# Designing a nanobody against the phosphocarrier protein NPr

The target is the phosphocarrier protein NPr from Shewanella violacea.

Target sequence: MTKLERQVTICNKLGLHARAATKLAILASEFDAEITIVQGEKKASAASVLGLLMLETGMGKTITLLGKGQDADAALDAICALVDAKFDEAS

Starting nanobody, numbered sequentially rather than by an antibody scheme: EVQLVESGGGLVQPGGSLTLSCAASGFTVSDYRMAWYRQAPGKKRELVAYIFLDGGIYYMKSVKGRFTISRDNAKNSVYLQMNSLRAEDTAVYYCAARDVIIRRTYWGQGTLVTVSS

Folding the sequences together gives this model.
Amino acid sequence: MTKLERQVTICNKLGLHARAATKLAILASEFDAEITIVQGEKKASAASVLGLLMLETGMGKTITLLGKGQDADAALDAICALVDAKFDEAS
Amino acid sequence: EVQLVESGGGLVQPGGSLTLSCAASGFTVSDYRMAWYRQAPGKKRELVAYIFLDGGIYYMKSVKGRFTISRDNAKNSVYLQMNSLRAEDTAVYYCAARDVIIRRTYWGQGTLVTVSS
């Protein structure tokens, strides 16, 4: 089974804005995995900056990460760590 | 032609250390996401460590603090320093390079690491 699911809560003040979305998309592209981000009724590829911005995800929102592929577990771990680190933002 | 050649594997006692090397040709290691994977008998291949294109580094939880990945651009090589080795680290270790633009991963032949008394 290569389908994995994780949940993570956005904890940086600006949320999934342009800089954060860009960092997430670059990170996702480095893994041999397909990662989908779901928030409410919306979903987007983790590798698509435009798709991520259209989710309109702010601080305090919980997103679901769906992964498949060889690197799915590692990709989900890395993305969760990036979110928990507030996308390397001070706040 | 992209080529990756691993070396440095062998037999080592628990608590010991090994350094794995990956010599790359056909591309520049700083242009690709470089990683080490491992595969134990009967198990799926798993990602051990990688270097982001921007130089950031990731380790799987079970090796963090014990393993160090590094890159030497002058020698076009990537290394995995493995310390405090445990029996569970026994596996064939693979160097991998990912071209993130075309989203293709290239693999070496692997080098066997055996941790045993």

All structures and binding outcomes here are computed predictions, not measurements.

## Trial 1: p.Arg103Gly

Problem: The binder's Arg103, in CDR3, only grazes target Ala33. What is the predicted effect of p.Arg103Gly on binding?

Solution: Negative, so the starting design remains the running best. The variant cannot be placed confidently on the target. So faint a contact hardly explains that, but glycine may leave the loop too flexible.

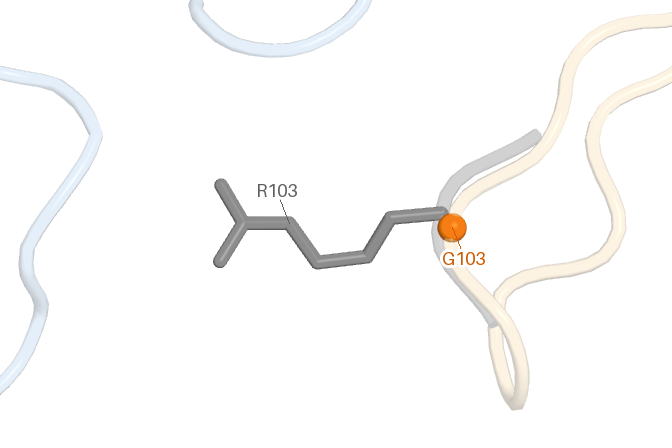
Close-up of p.Arg103Gly with the old binder laid onto the new pose, old side chain gray and new orange; target residues, blue elsewhere, are too distant to draw. Dashes in these pictures mark polar contacts in a single prediction; only those that persist from model to model count as bonds in the text.

## Trial 2: p.Phe52His + p.Val100Asn

Problem: The binder's Phe52, in CDR2, rests against target Leu27 and Glu30, and its Val100, in CDR3, also meets that glutamate. How does p.Phe52His + p.Val100Asn compare with the running best?

Solution: It probably underperforms and is dropped. No reliable binding arrangement emerges. Both replacements put polar groups where nonpolar side chains made contact, which may spoil the fit, but their effects cannot be separated.

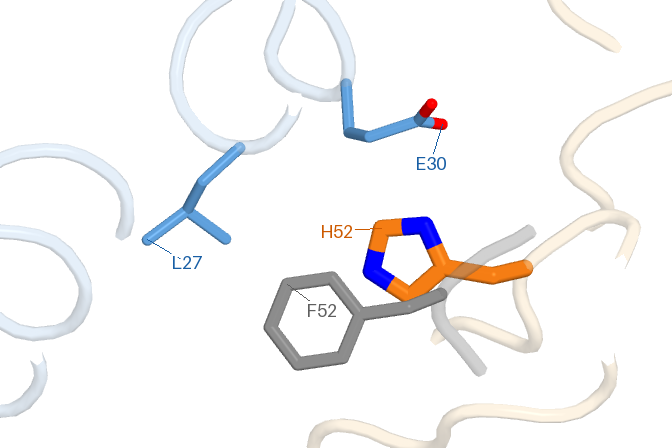
The p.Phe52His replacement with target Leu27 and Glu30.

## Trial 3: p.Val100Ile

Problem: The binder's Val100 touches target Glu30, and isoleucine adds one carbon. Is p.Val100Ile an upgrade or a downgrade for binding?

Solution: Neither; it is a predicted sideways move and is not kept. Ile100 reaches target Ser29 as well as Glu30, and binder Phe52 picks up target Ala78. However, binder Arg33 loses its salt bridge to target Asp71, binder Arg98 stops packing against target Phe31 and Asp32, and binder Asp54 nears the like-charged target Asp88. The gains and losses plausibly cancel.

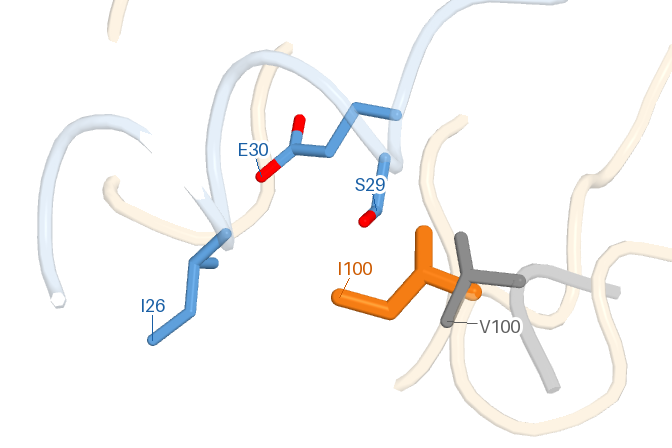
The p.Val100Ile replacement with target Ile26, Ser29 and Glu30.

## Trial 4: p.Tyr32Arg + p.Val100Ile

Problem: The binder's Tyr32, in CDR1, has no lasting target contact, while its Val100 meets target Glu30. Does p.Tyr32Arg + p.Val100Ile bind more tightly than the running best?

Solution: No, it is predicted to bind less tightly and is set aside. Its position on the target is uncertain. Since p.Val100Ile alone is neutral, suspicion falls on the new arginine. Perhaps the tyrosine supports the binder's own loops.

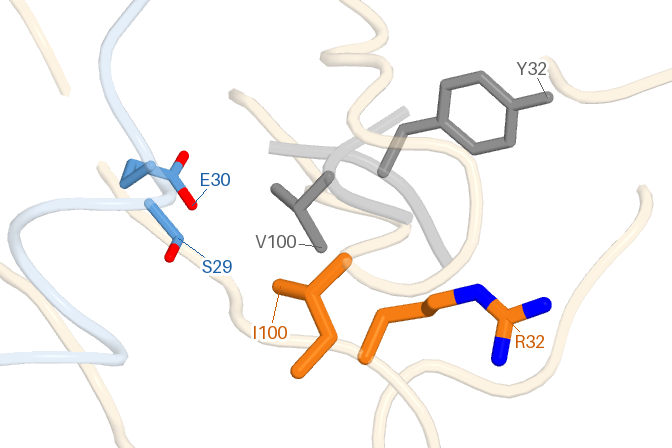
The p.Tyr32Arg + p.Val100Ile replacements with target Ser29 and Glu30.

## Trial 5: p.Phe52Leu + p.Val100Ile

Problem: The binder's Phe52 lies against target Leu27 and Glu30, and its Val100 against the same glutamate. What is the predicted effect of p.Phe52Leu + p.Val100Ile on binding?

Solution: Strongly positive, and both replacements enter the running best. Leu52 keeps the phenylalanine's partners, while Ile100 touches target Ser29 and Glu30. Because p.Val100Ile alone changes little, the leucine appears decisive, at least alongside that isoleucine. A smaller, nonaromatic side chain may fit this patch more comfortably while staying hydrophobic.

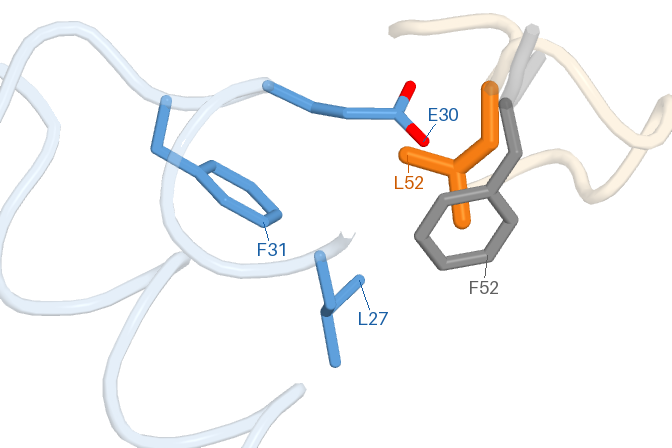
The p.Phe52Leu replacement with target Leu27, Glu30 and Phe31.

## Trial 6: p.Leu52Tyr

Problem: The binder's Leu52 now sits against target Leu27 and Glu30. How does p.Leu52Tyr fare against the running best?

Solution: It probably underperforms by a wide margin, so leucine stays. The binder adopts a different pose, with its Tyr52 against target Lys23. The ring and hydroxyl may be too bulky for the original patch, consistent with leucine's advantage over phenylalanine.

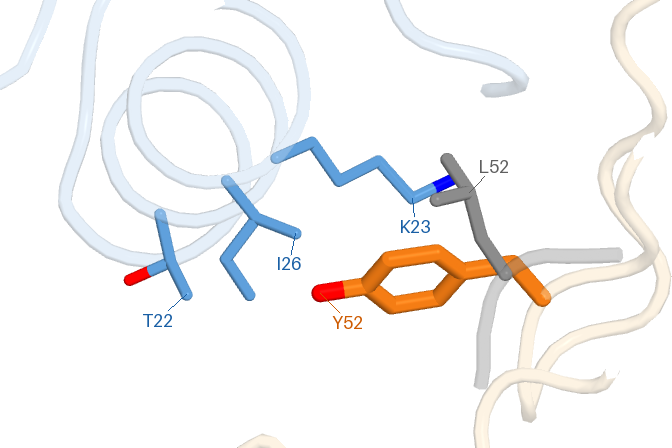
The p.Leu52Tyr replacement with target Thr22, Lys23 and Ile26, the old binder laid onto the new pose.

## Trial 7: p.Leu53Ile

Problem: The binder's Leu53, in CDR2, leans on target Glu30 and hydrogen-bonds to it through its own backbone. Is p.Leu53Ile an upgrade or a downgrade?

Solution: A predicted downgrade, and it is not adopted. Ile53 preserves those interactions, but the binder's framework Tyr37 no longer packs against target Asp71. Branching nearer the backbone might shift the binder a little, though the local contacts offer no explanation.

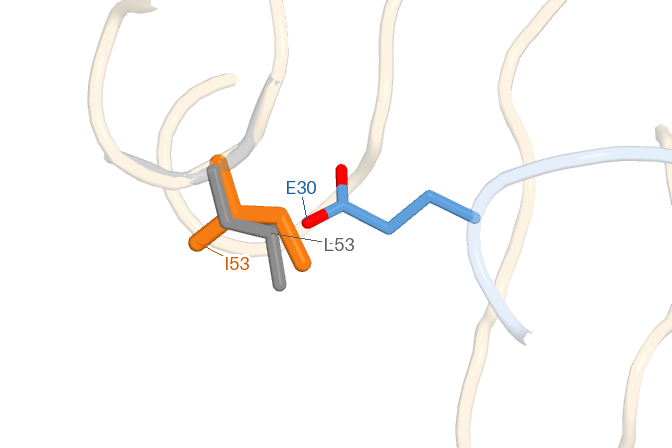
The p.Leu53Ile replacement with target Glu30.

## Trial 8: p.Arg33Tyr + p.Arg103Phe + p.Thr105Phe

Problem: The binder's Arg33, in CDR1, touches target Glu30, hydrogen-bonds to its backbone and forms a salt bridge with target Asp71. In CDR3, Arg103 now contacts target Ser29 and Ala47, and Thr105 hydrogen-bonds to target Asp32. Does p.Arg33Tyr + p.Arg103Phe + p.Thr105Phe bind more tightly than the running best?

Solution: No, it is expected to bind far less tightly and is discarded. No dependable pose is found. Aromatic rings are probably poor substitutes for charged and polar groups facing this acidic surface, although no single replacement can be blamed.

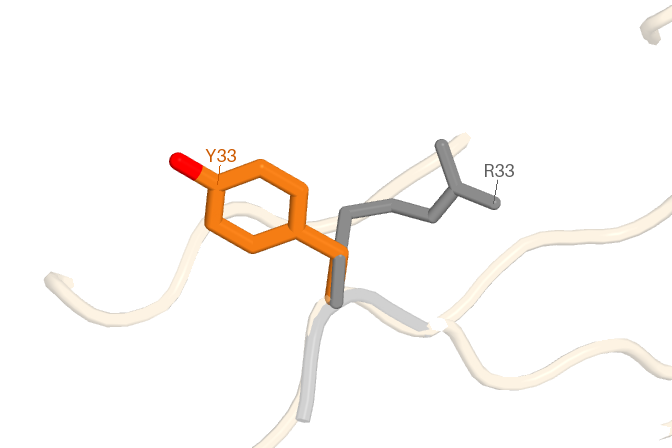
The p.Arg33Tyr replacement, the old binder laid onto the new pose, with no target residue near enough to draw.

## Trial 9: p.Arg103Leu

Problem: The binder's Arg103 rests against target Ser29 and Ala47. What is the predicted effect of p.Arg103Leu on binding?

Solution: Positive, and the replacement joins the running best. Leu103 touches only target Ser29, so added contacts do not explain the gain. The arginine had no salt bridge to the target, and leucine may pack there without the cost of confining a long, charged chain. It would also restrain the loop more than glycine does.

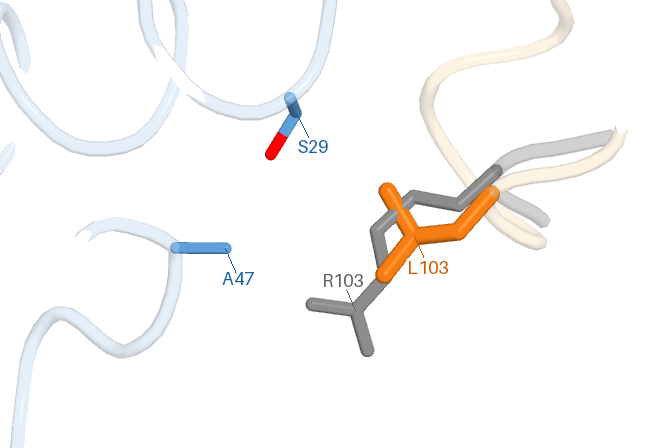
The p.Arg103Leu replacement with target Ser29 and Ala47.

## Trial 10: p.Leu53Ile + p.Asp54Ser + p.Gly56Thr

Problem: In the binder's CDR2, Leu53 engages target Glu30, while Asp54 and Gly56 have no consistent target partner. How does p.Leu53Ile + p.Asp54Ser + p.Gly56Thr compare with the running best?

Solution: It probably matches the running best, which stays unchanged. Ile53 retains the packing and backbone hydrogen bond, and neither Ser54 nor Thr56 engages the target. Binder Lys44 gains a hydrogen bond to target Thr2, while binder Leu52 and Arg98 lose packing against target Phe31 and Asp32, respectively. These shifts may offset one another.

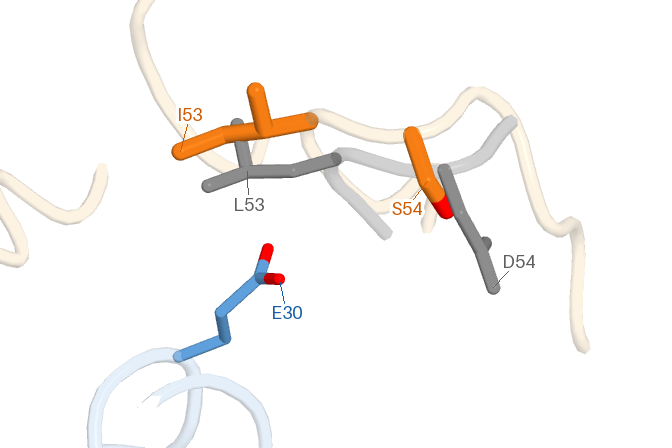
The p.Leu53Ile + p.Asp54Ser replacements with target Glu30.

## Trial 11: p.Arg33Asn + p.Tyr50Phe + p.Thr105Asn

Problem: The binder's Arg33 links target Glu30 and Asp71, its CDR2 Tyr50 lies against target Phe31, and its Thr105 hydrogen-bonds to target Asp32. Is p.Arg33Asn + p.Tyr50Phe + p.Thr105Asn an upgrade or a downgrade?

Solution: A large predicted downgrade, and nothing is kept. The complex has no well-defined arrangement. Asparagine lacks arginine's reach and charge, making the loss of binder Arg33 a plausible cause. As in trial 8, though, Thr105 and another binder residue change with it.

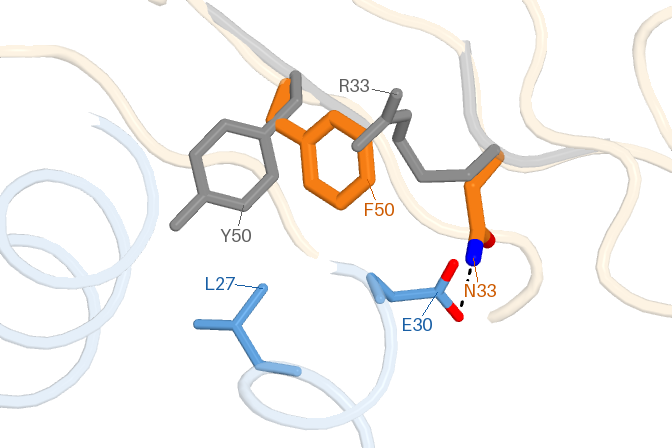
The p.Arg33Asn + p.Tyr50Phe replacements with target Leu27 and Glu30, the old binder laid onto the new pose.

## Trial 12: p.Tyr50Ile + p.Leu53Arg + p.Ile100His

Problem: The binder's Tyr50 touches target Phe31, its Leu53 holds target Glu30, and its Ile100 spans target Ser29 and Glu30. Does p.Tyr50Ile + p.Leu53Arg + p.Ile100His bind more tightly than the running best?

Solution: No, it is modelled to bind about as tightly and is not carried forward. Each new residue keeps its predecessor's contacts, and Arg53 adds a salt bridge to target Glu30. Binder Leu47 gains contact with target Asp71, and binder Tyr58 with target Asp73 and Ala74, while binder Trp107 leaves target Gln70. The salt bridge may barely repay the cost of stripping water from its charges, or the other replacements may mask a benefit.

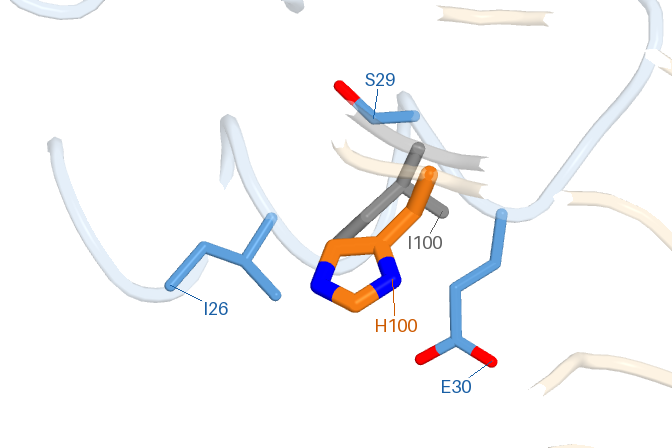
The p.Ile100His replacement with target Ile26, Ser29 and Glu30.

## Trial 13: p.Leu53Ile

Problem: The binder's Leu53 still packs against target Glu30 and hydrogen-bonds to it. With leucine now at binder position 103, what is the predicted effect of p.Leu53Ile?

Solution: Negative again, so the running best holds. Ile53 keeps the same interactions, but this time binder Leu52 loses touch with target Phe31. As in trial 7, the cost seems to be indirect.

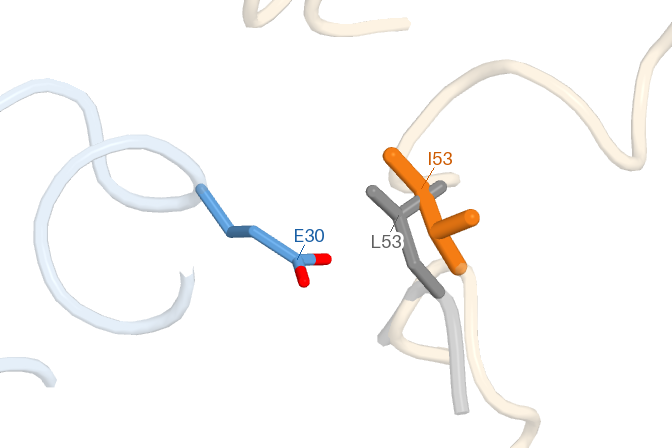
The p.Leu53Ile replacement beside target Glu30.

## Trial 14: p.Leu53Asp

Problem: The binder's Leu53 offers target Glu30 a nonpolar side chain and a backbone hydrogen bond. How does p.Leu53Asp measure up to the running best?

Solution: It probably falls far short and is rejected. The binder no longer has a convincing position on the target. Repulsion between aspartate and the target's glutamate is the likely reason, since variants with leucine, isoleucine or arginine here all preserve the contact.

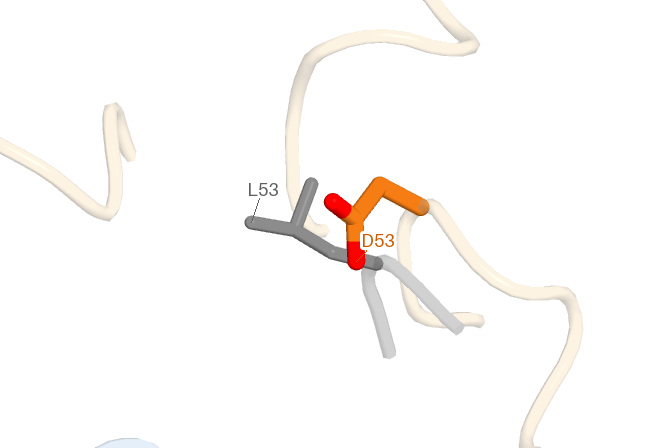
The p.Leu53Asp replacement, the old binder laid onto the new pose, with no target residue within drawing range.

## Trial 15: p.Thr28Ser + p.Leu53Ile + p.Tyr58Asn

Problem: In the running best, neither CDR1 Thr28 nor CDR2 Tyr58 keeps a stable target contact, while binder Leu53 engages target Glu30. Is p.Thr28Ser + p.Leu53Ile + p.Tyr58Asn an upgrade or a downgrade?

Solution: A slight predicted upgrade, and all three replacements enter the running best. Ile53 holds target Glu30 as leucine did, and Ser28 and Asn58 find no regular partner, so the contacts do not explain the gain. Since p.Leu53Ile alone is unfavorable, one or both companions probably compensate.

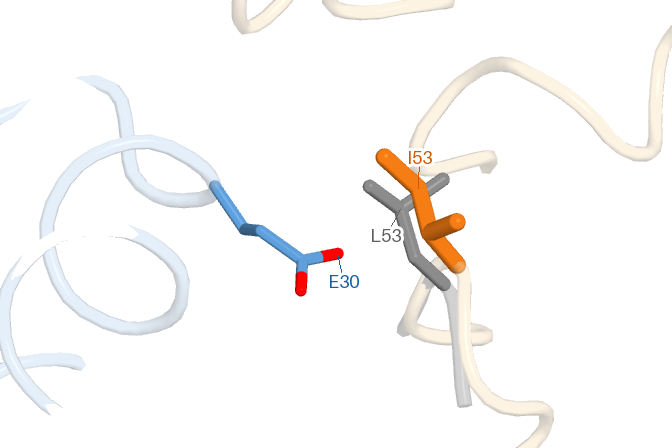
The p.Leu53Ile replacement next to target Glu30.

## Trial 16: p.Ile100Gln + p.Leu103Tyr

Problem: The binder's Ile100 covers target Ser29 and Glu30, and its Leu103 meets the same serine. Does p.Ile100Gln + p.Leu103Tyr bind more tightly than the running best?

Solution: No, its computed binding is weaker, and neither replacement is kept. The packing partners remain, and Gln100 even adds a hydrogen bond to target Ser29, but binder Arg98 stops packing against target Asp32. The new bond may merely replace one to water, and either replacement could be disturbing CDR3.

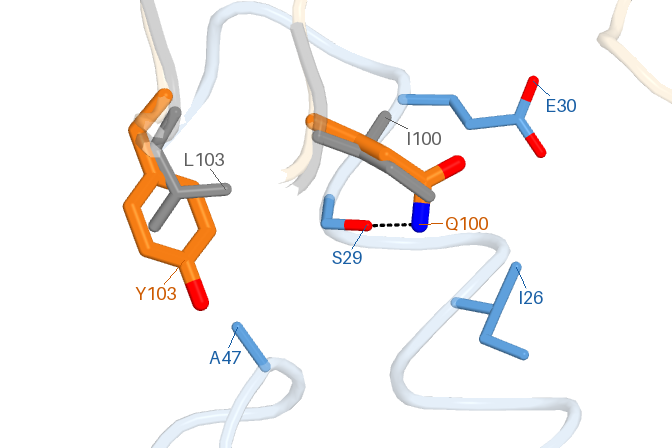
The p.Ile100Gln + p.Leu103Tyr replacements with target Ile26, Ser29, Glu30 and Ala47.

## Trial 17: p.Arg98Lys

Problem: The binder's Arg98, in CDR3, hydrogen-bonds to the backbone of target Ser29 and Phe31, lies along target Glu30, Phe31 and Asp32, and forms a salt bridge with that aspartate. What is the predicted effect of p.Arg98Lys?

Solution: Negative, so arginine stays. Lys98 keeps the hydrogen bonds and salt bridge but loses the packing. Binder Leu47 gains contact with target Asp71, while binder Trp107 loses target Gln70. Arginine's broad, flat guanidinium group apparently supplies a fit that charge alone cannot.

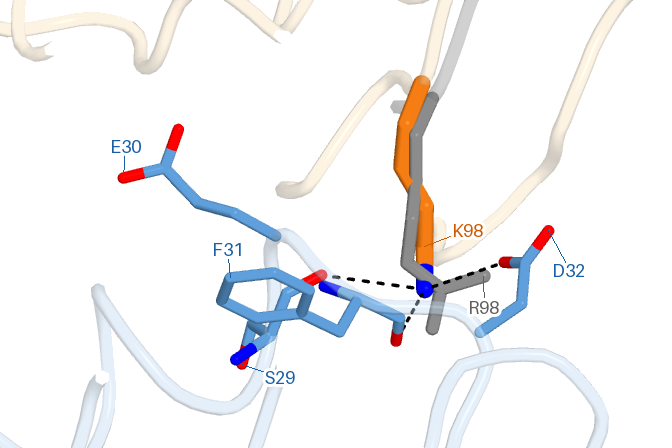
The p.Arg98Lys replacement with target Ser29, Glu30, Phe31 and Asp32.

## The final design and what NPr wants

The best design overall carries p.Thr28Ser + p.Phe52Leu + p.Leu53Ile + p.Tyr58Asn + p.Val100Ile + p.Arg103Leu. It is predicted to bind far better than the starting nanobody, with a confidently modelled interface.

Final sequence: EVQLVESGGGLVQPGGSLTLSCAASGFSVSDYRMAWYRQAPGKKRELVAYILIDGGINYMKSVKGRFTISRDNAKNSVYLQMNSLRAEDTAVYYCAARDIIILRTYWGQGTLVTVSS

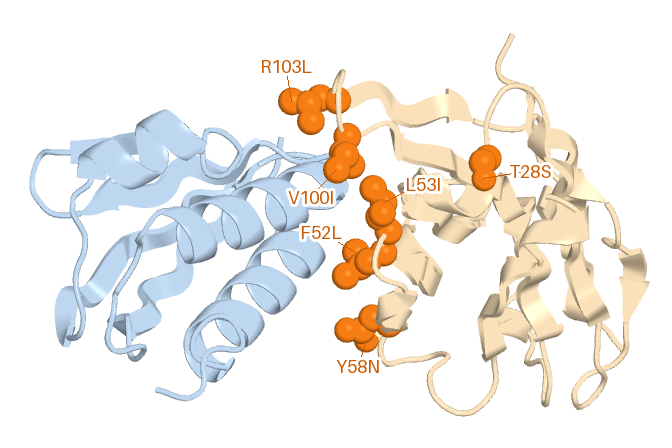
The final complex, target pale blue and binder pale orange, with side chains that differ from the start as orange spheres.

The predictions favor a binder that grips the target's Ser29 to Asp32 stretch together with its Gln70 and Asp71. Binder Arg33 and Arg98 pair with the aspartates and hydrogen-bond to the backbone, helped by binder Thr105 at target Asp32. Binder Tyr50 covers target Phe31, while framework Tyr37, Arg45 and Trp107 hold the region around target Gln70.

Around these polar anchors, the predictions favor medium-sized aliphatic side chains on the binder, above all leucine at 52 and then leucine at 103. Isoleucine suits position 100 without helping on its own. At 53, leucine beats isoleucine when nothing else changes.

They disfavor aromatic rings at binder position 52, negative charge at 53, lysine at 98, glycine at 103 and probably arginine at 32. Binder Arg33 and Thr105 are best left in place, although the evidence for them comes only from combined replacements.